Client: The target is mouse TLD domain-containing protein 2 (Tldc2): MEDTLSGEEGEEEEEEEPAPAPAPQDPVEPQLTEASQVLGASEIKQLSLHLPPRVTGHPWSLVFCTSRDGFSLRRLYRQMEGHSGPVLLLLRDQDGQMFGAFSSSAIRLSKGFYGTGETFLFSFSPQLKVFKWTGHNSFFVKGDLDSLMMGSGSGQFGLWLDGDLYHGGSYPCATFNNEVLARREQFCIKELEAWVLS

The starting nanobody is: EVQLLESGGGEVQPGGSLRLSCAASGFTFSDYDIYWYRQAPGKQREWVSTIFSGGSTGYAESVKGRFTISRDNAKNTLYLQMSSLRAEDTAVYYCAVDEYDSSHKFTNYWGQGTLVTVKP

Predicted complex (target, then binder):
Amino acid sequence: MEDTLSGEEGEEEEEEEPAPAPAPQDPVEPQLTEASQVLGASEIKQLSLHLPPRVTGHPWSLVFCTSRDGFSLRRLYRQMEGHSGPVLLLLRDQDGQMFGAFSSSAIRLSKGFYGTGETFLFSFSPQLKVFKWTGHNSFFVKGDLDSLMMGSGSGQFGLWLDGDLYHGGSYPCATFNNEVLARREQFCIKELEAWVLS
Amino acid sequence: EVQLLESGGGEVQPGGSLRLSCAASGFTFSDYDIYWYRQAPGKQREWVSTIFSGGSTGYAESVKGRFTISRDNAKNTLYLQMSSLRAEDTAVYYCAVDEYDSSHKFTNYWGQGTLVTVKP
């Protein structure tokens, strides 16, 4: 019997008729389906102000976290199947640094880079810094079987994650003109969460 | 067809040891990361350990230093050596794999589980 773990991520993905929402949306308080182990309420509120308007008002649904689902990139890809994005990746490393990425679409295996200029990297140190698309290239996301890359140029990746989802790296890259996202270029992950913002 | 069969569960005293096995078939075992999970009554299933196809390993914080995952690719068998067992380790233990096919889709397979009971 195949384990068809709930296609219903907590609550049904019902087709609520699109509410005609004439009133301005309030971006002050995103709704999460469960508590994040990476970011607290203040960080979530700060980050939400930088998200594209099309995700405003949508709840954040946790589809993967390393402590529950396991430290494995292949598990992340498996849990992302059936979702189209957009996605927030939230990381906390062993030094306690918080950082990650917003991807315009779901994290998946791919033959080359995909995504759009809505994609960005971010870090807290402790103030939020957001690294938006520079326009210099379109190397947003690339999913290999045993590595995940976001942002590229000059032979380095803005965010690189190993297949074990424990080791990773961050270097300045042309796509986002980012700083190193962690304290050092190489980091070890304490927790990674993937949230779908549909 | 992918099959996973756990064995080696049983009752032990606190501080004791057990070795779990998972016999696998229906896929090229050496190409895949293989996982141990556990589920205590009334609790969510939780990740315990991973052994990657390249041989490296990962552990949940709650078991690190007490459990050792290993694989024997010649026998298509995954192992979990558990030591210094505690009451909170009581659970059904499952092995699992995400089989990847040429269509770029993963299929998650689980064994039936083997019960470990740590008695006071």

Consultant: Every structure and outcome here reflects a prediction of the interface, not a laboratory measurement.

Client: Numbering each chain sequentially, do F52Y, H104G and F106W make the nanobody a better or worse binder?

Consultant: A better one, as predicted, so this variant becomes the template. In CDR2, Tyr52 adds hydrogen bonds to the backbone of target Phe71 and Asp164. In CDR3, Trp106 keeps phenylalanine's packing against target Arg74, Tyr77, Arg78, Glu81 and Leu109 and also reaches Leu145, though a backbone hydrogen bond to Arg78 goes. Gly104 gives up only glancing contacts. The added hydroxyl and larger ring may both help, but neither is tested alone.

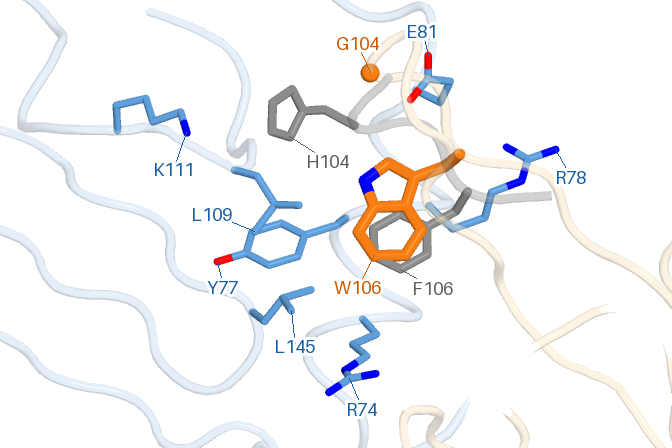
F106W and H104G near target Tyr77, Glu81 and Leu145, with old side chains gray, new ones orange and target residues blue. Each close-up shows one of several predicted models, with close polar atoms joined by dashes; the text counts only contacts that most of the models share.

Client: Characterise the outcome of Y52F, D98N and G104H.

Consultant: Severely impaired binding is predicted, with no reliable placement of the nanobody. Besides undoing two earlier mutations, this removes the charge that CDR3's Asp98 pairs with target Arg75. Losing that salt bridge and the Tyr52 hydroxyl plausibly contributes.

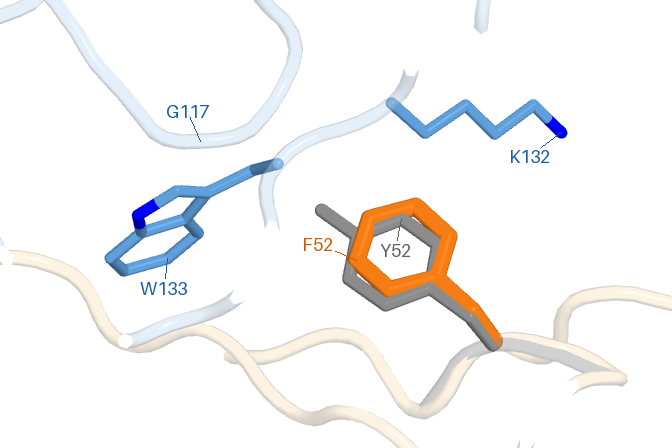
Y52F, with the template overlaid on the variant's pose, near target Gly117, Lys132 and Trp133.

Client: What does N108E do to binding?

Consultant: Nothing notable; predicted binding holds steady, and the template stays. CDR3's Asn108 only grazes target Arg75 and Arg78, whereas glutamate forms salt bridges with both. Packing also shifts around binder Tyr35 and Tyr52, but the contacts don't clearly explain why the bridges bring no gain.

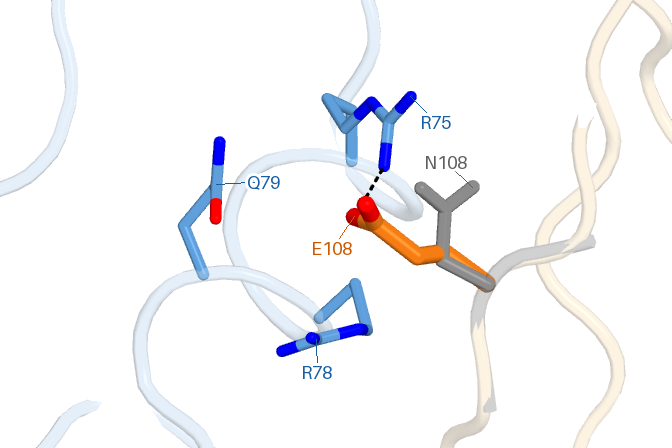
N108E beside target Arg75, Arg78 and Gln79.

Client: Does T107W raise, lower or preserve binding?

Consultant: It lowers predicted binding. Threonine and tryptophan alike merely brush target Arg78, so the bulk adds little, while neighbouring binder Trp106 loses its packing against target Glu81. A second large ring may unsettle this part of CDR3.

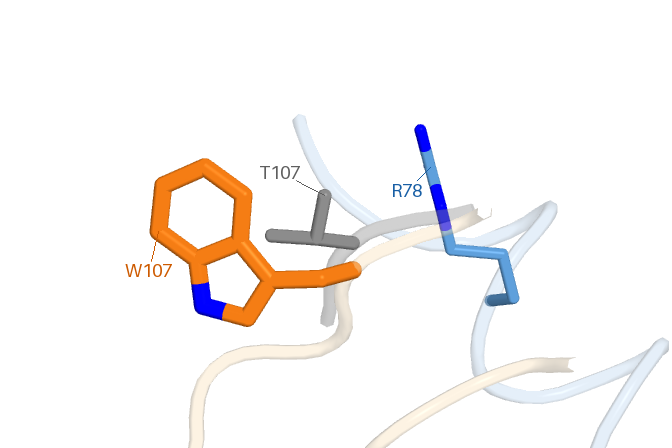
T107W beside target Arg78.

Client: Rate W106V: helps, hurts or neutral?

Consultant: It hurts badly in the prediction, leaving no dependable pose. This lone mutation isolates the importance of binder Trp106. Valine is hydrophobic but probably too small to span the surface from the target's Tyr77 helix to its loop residues Leu109 and Leu145.

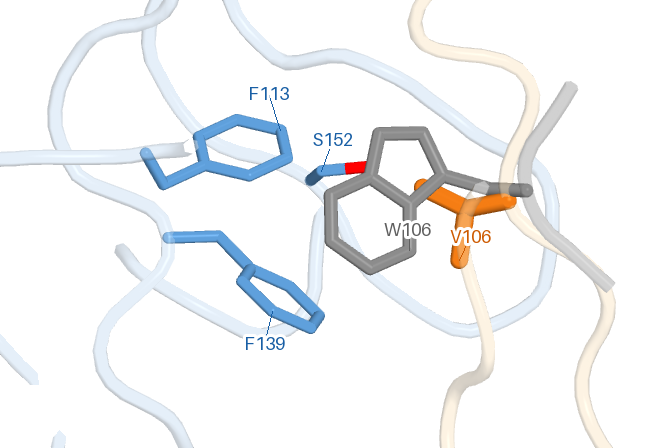
W106V, with the template overlaid on the variant's pose, near target Phe113, Phe139 and Ser152.

Client: Do Y52F, G104H and W106Y leave the target bound more firmly than the template does?

Consultant: No, far less firmly by prediction, and the docking is uncertain. Tyrosine keeps binder position 106 aromatic, but its smaller, more polar ring may suit the target's leucines poorly. The Tyr52 hydroxyl and Gly104 go too, so the blame cannot be assigned to one mutation.

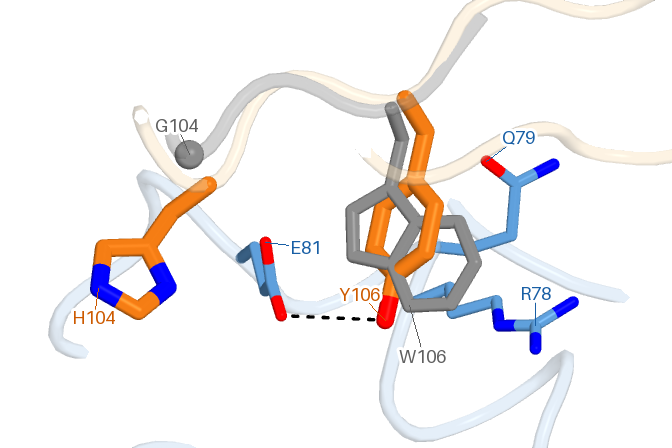
W106Y and G104H, with the template overlaid on the variant's pose, near target Arg78, Gln79 and Glu81.

Client: Does N108D make a better or worse binder?

Consultant: A far better predicted binder, and the new template. Asp108 turns asparagine's faint contacts into salt bridges with target Arg75 and Arg78, and rests against Arg78. Target Ser72 also trades packing with binder Tyr52 for Tyr35. Glutamate makes the same bridges without benefit, so charge alone is not the explanation. Perhaps the shorter aspartate positions its charge with less flexibility to lose.

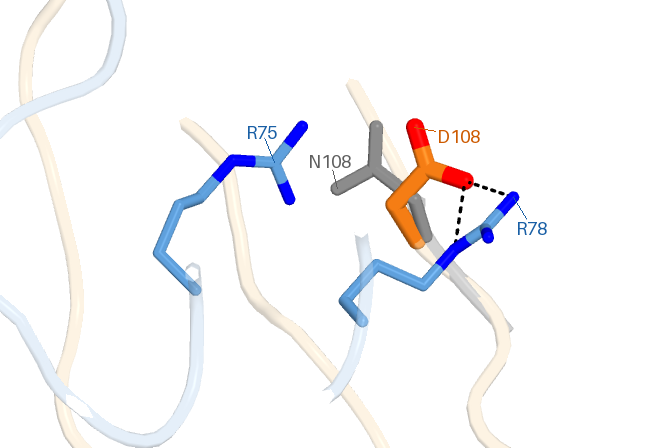
N108D beside target Arg75 and Arg78.

Client: How would you characterise S53Q, K105N and W106R?

Consultant: Computed binding is greatly impaired, with no trustworthy pose. In the template, binder Ser53 hydrogen-bonds to target Arg74, while binder Lys105 hardly meets the target. Arg106 is a likely culprit, replacing the broad ring with a positive charge near the target's arginines, though the other mutations may contribute.

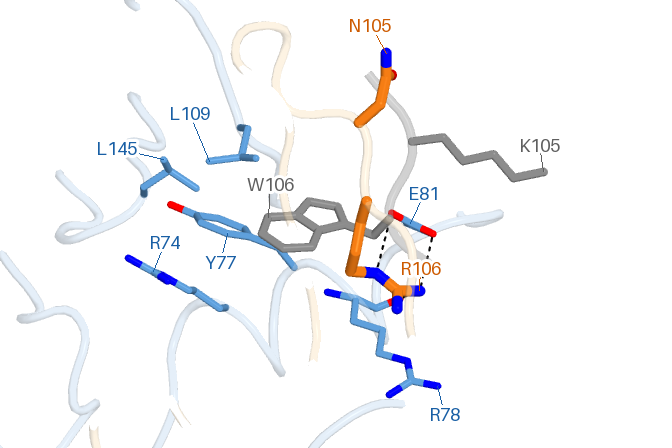
W106R and K105N near target Arg74, Tyr77, Arg78 and Glu81.

Client: What do D33K and W106I do to binding?

Consultant: They sharply weaken modelled binding, and no convincing complex emerges. CDR1's Asp33 forms a salt bridge with target Arg74, which lysine would probably repel. Isoleucine, like valine, presumably cannot cover the area that tryptophan does.

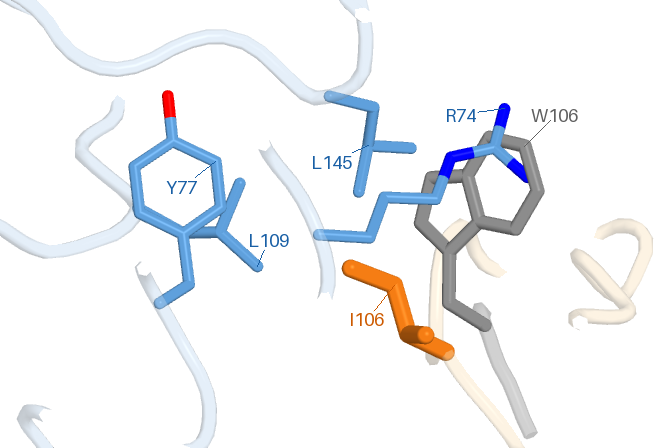
W106I, with the template overlaid on the variant's pose, near target Arg74, Tyr77, Leu109 and Leu145.

Client: Indicate whether D33W, D98K and T107Y raise, lower or preserve binding.

Consultant: They lower expected binding steeply, leaving the pose unresolved. The binder loses acidic partners for target Arg74 and Arg75 and gains a positive charge that may repel them. It also gains a ring at position 107, where tryptophan is unfavourable.

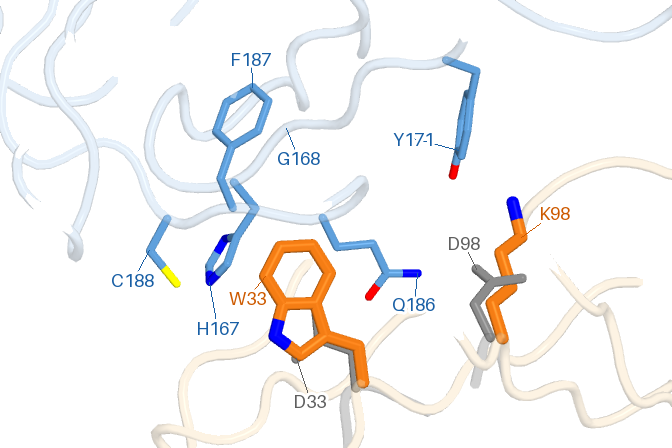
D33W and D98K, with the template overlaid on the variant's pose, near target His167, Tyr171 and Phe187.

Client: Rate D33E, Y35H and G58N: do they help, hurt or neither?

Consultant: They help predicted binding, and all three join the template. Glu33 still lies against target Arg74 and gains a hydrogen bond to Ser72. It loses aspartate's salt bridge, but also its closeness to the like-charged target Asp146. His35 gives up tyrosine's hydrogen bond to target Ser72 and its packing, while Asn58 in CDR2 newly skims target Phe71 and Tyr166. Binder Tyr52 loses its bond to target Asp164. Reduced repulsion may help, but these mixed changes don't fully explain the gain.

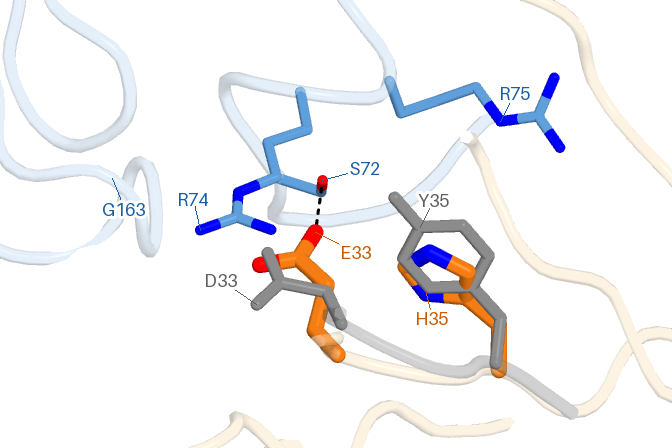
D33E and Y35H near target Ser72, Arg74 and Arg75.

Client: Is the target held more firmly with E33W and D98Q?

Consultant: No, much less firmly in the prediction, with no credible binding arrangement. Tryptophan puts bulk where binder Glu33 bonds to target Ser72, and neutral Gln98 cannot form a salt bridge with target Arg75. Removing two acids probably suits this basic patch poorly.

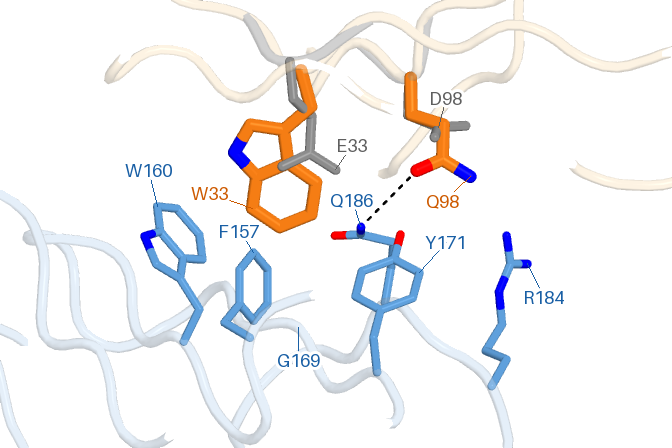
E33W and D98Q, with the template overlaid on the variant's pose, near target Trp160, Tyr171 and Arg184.

Client: Is the binder better or worse with D98W, Y100V and D108Q?

Consultant: Far worse, as modelled. Trp98 leans on target Arg74 and Arg75, and Gln108 hydrogen-bonds to Arg75, but both positions lose their salt bridges. Binder Tyr37 also loses its bond to Arg75. Val100 just grazes target Leu109, where tyrosine has no stable contact. Neutral contacts seem a poor substitute for paired charges here.

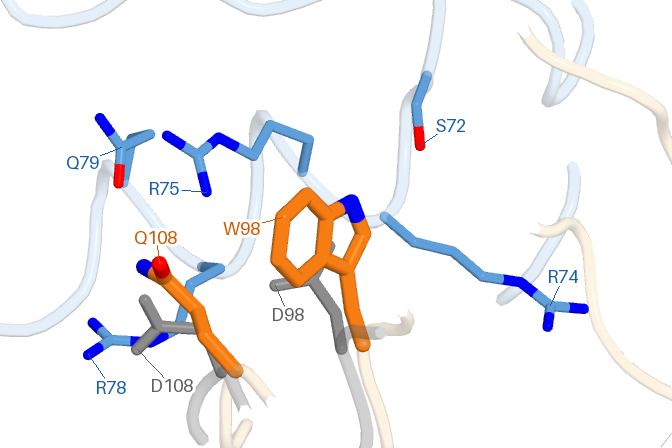
D98W and D108Q near target Arg74, Arg75 and Arg78.

Client: Characterise the outcome of W106K.

Consultant: Predicted binding is heavily impaired. Lys106 still touches target Tyr77 and Arg78 and bonds to the backbone of Arg74, but loses tryptophan's packing against both leucines and brings positive charge near Arg75. Binder Tyr37 loses contacts too. Lost packing and repulsion likely combine.

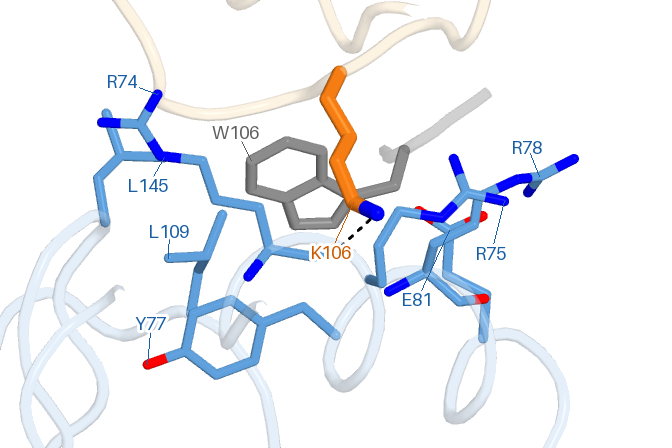
W106K among target Arg74, Arg75, Tyr77, Arg78, Leu109 and Leu145.

Client: Which variant ranks best overall?

Consultant: The one carrying D33E, Y35H, F52Y, G58N, H104G, F106W and N108D. It has a confidently modelled interface and is predicted to bind far better than the start.

Its sequence is: EVQLLESGGGEVQPGGSLRLSCAASGFTFSDYEIHWYRQAPGKQREWVSTIYSGGSTNYAESVKGRFTISRDNAKNTLYLQMSSLRAEDTAVYYCAVDEYDSSGKWTDYWGQGTLVTVKP

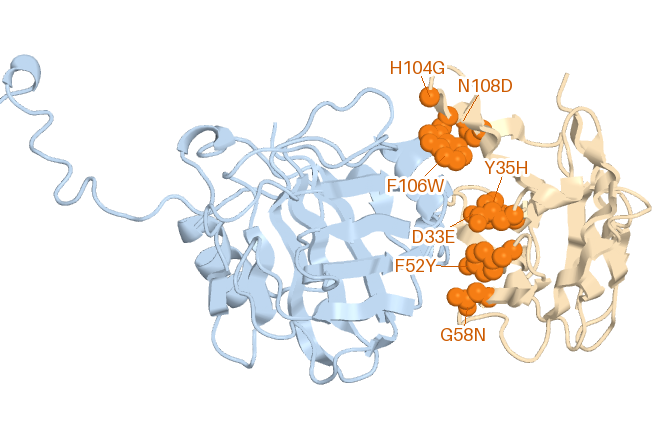
The final complex, with the target pale blue, the binder pale orange and side chains that differ from the start as orange spheres.

Client: What does this target want from a binder?

Consultant: The predictions favour tryptophan at binder position 106, covering the target's Tyr77 helix and nearby leucines, and aspartates at 98 and 108, facing target Arg75 and Arg78. Glu33 beside target Ser72 and Tyr52 bonding to the backbone of target Phe71 also fit, though their support comes from combined mutations. The framework contributes Tyr37, Gln44 and Trp47, never varied here, along the target stretch from Arg68 to Phe71.

The predictions argue against small or positively charged residues at 106, bulky rings at 107, and combinations that strip away or reverse the negative charges facing the target's arginines.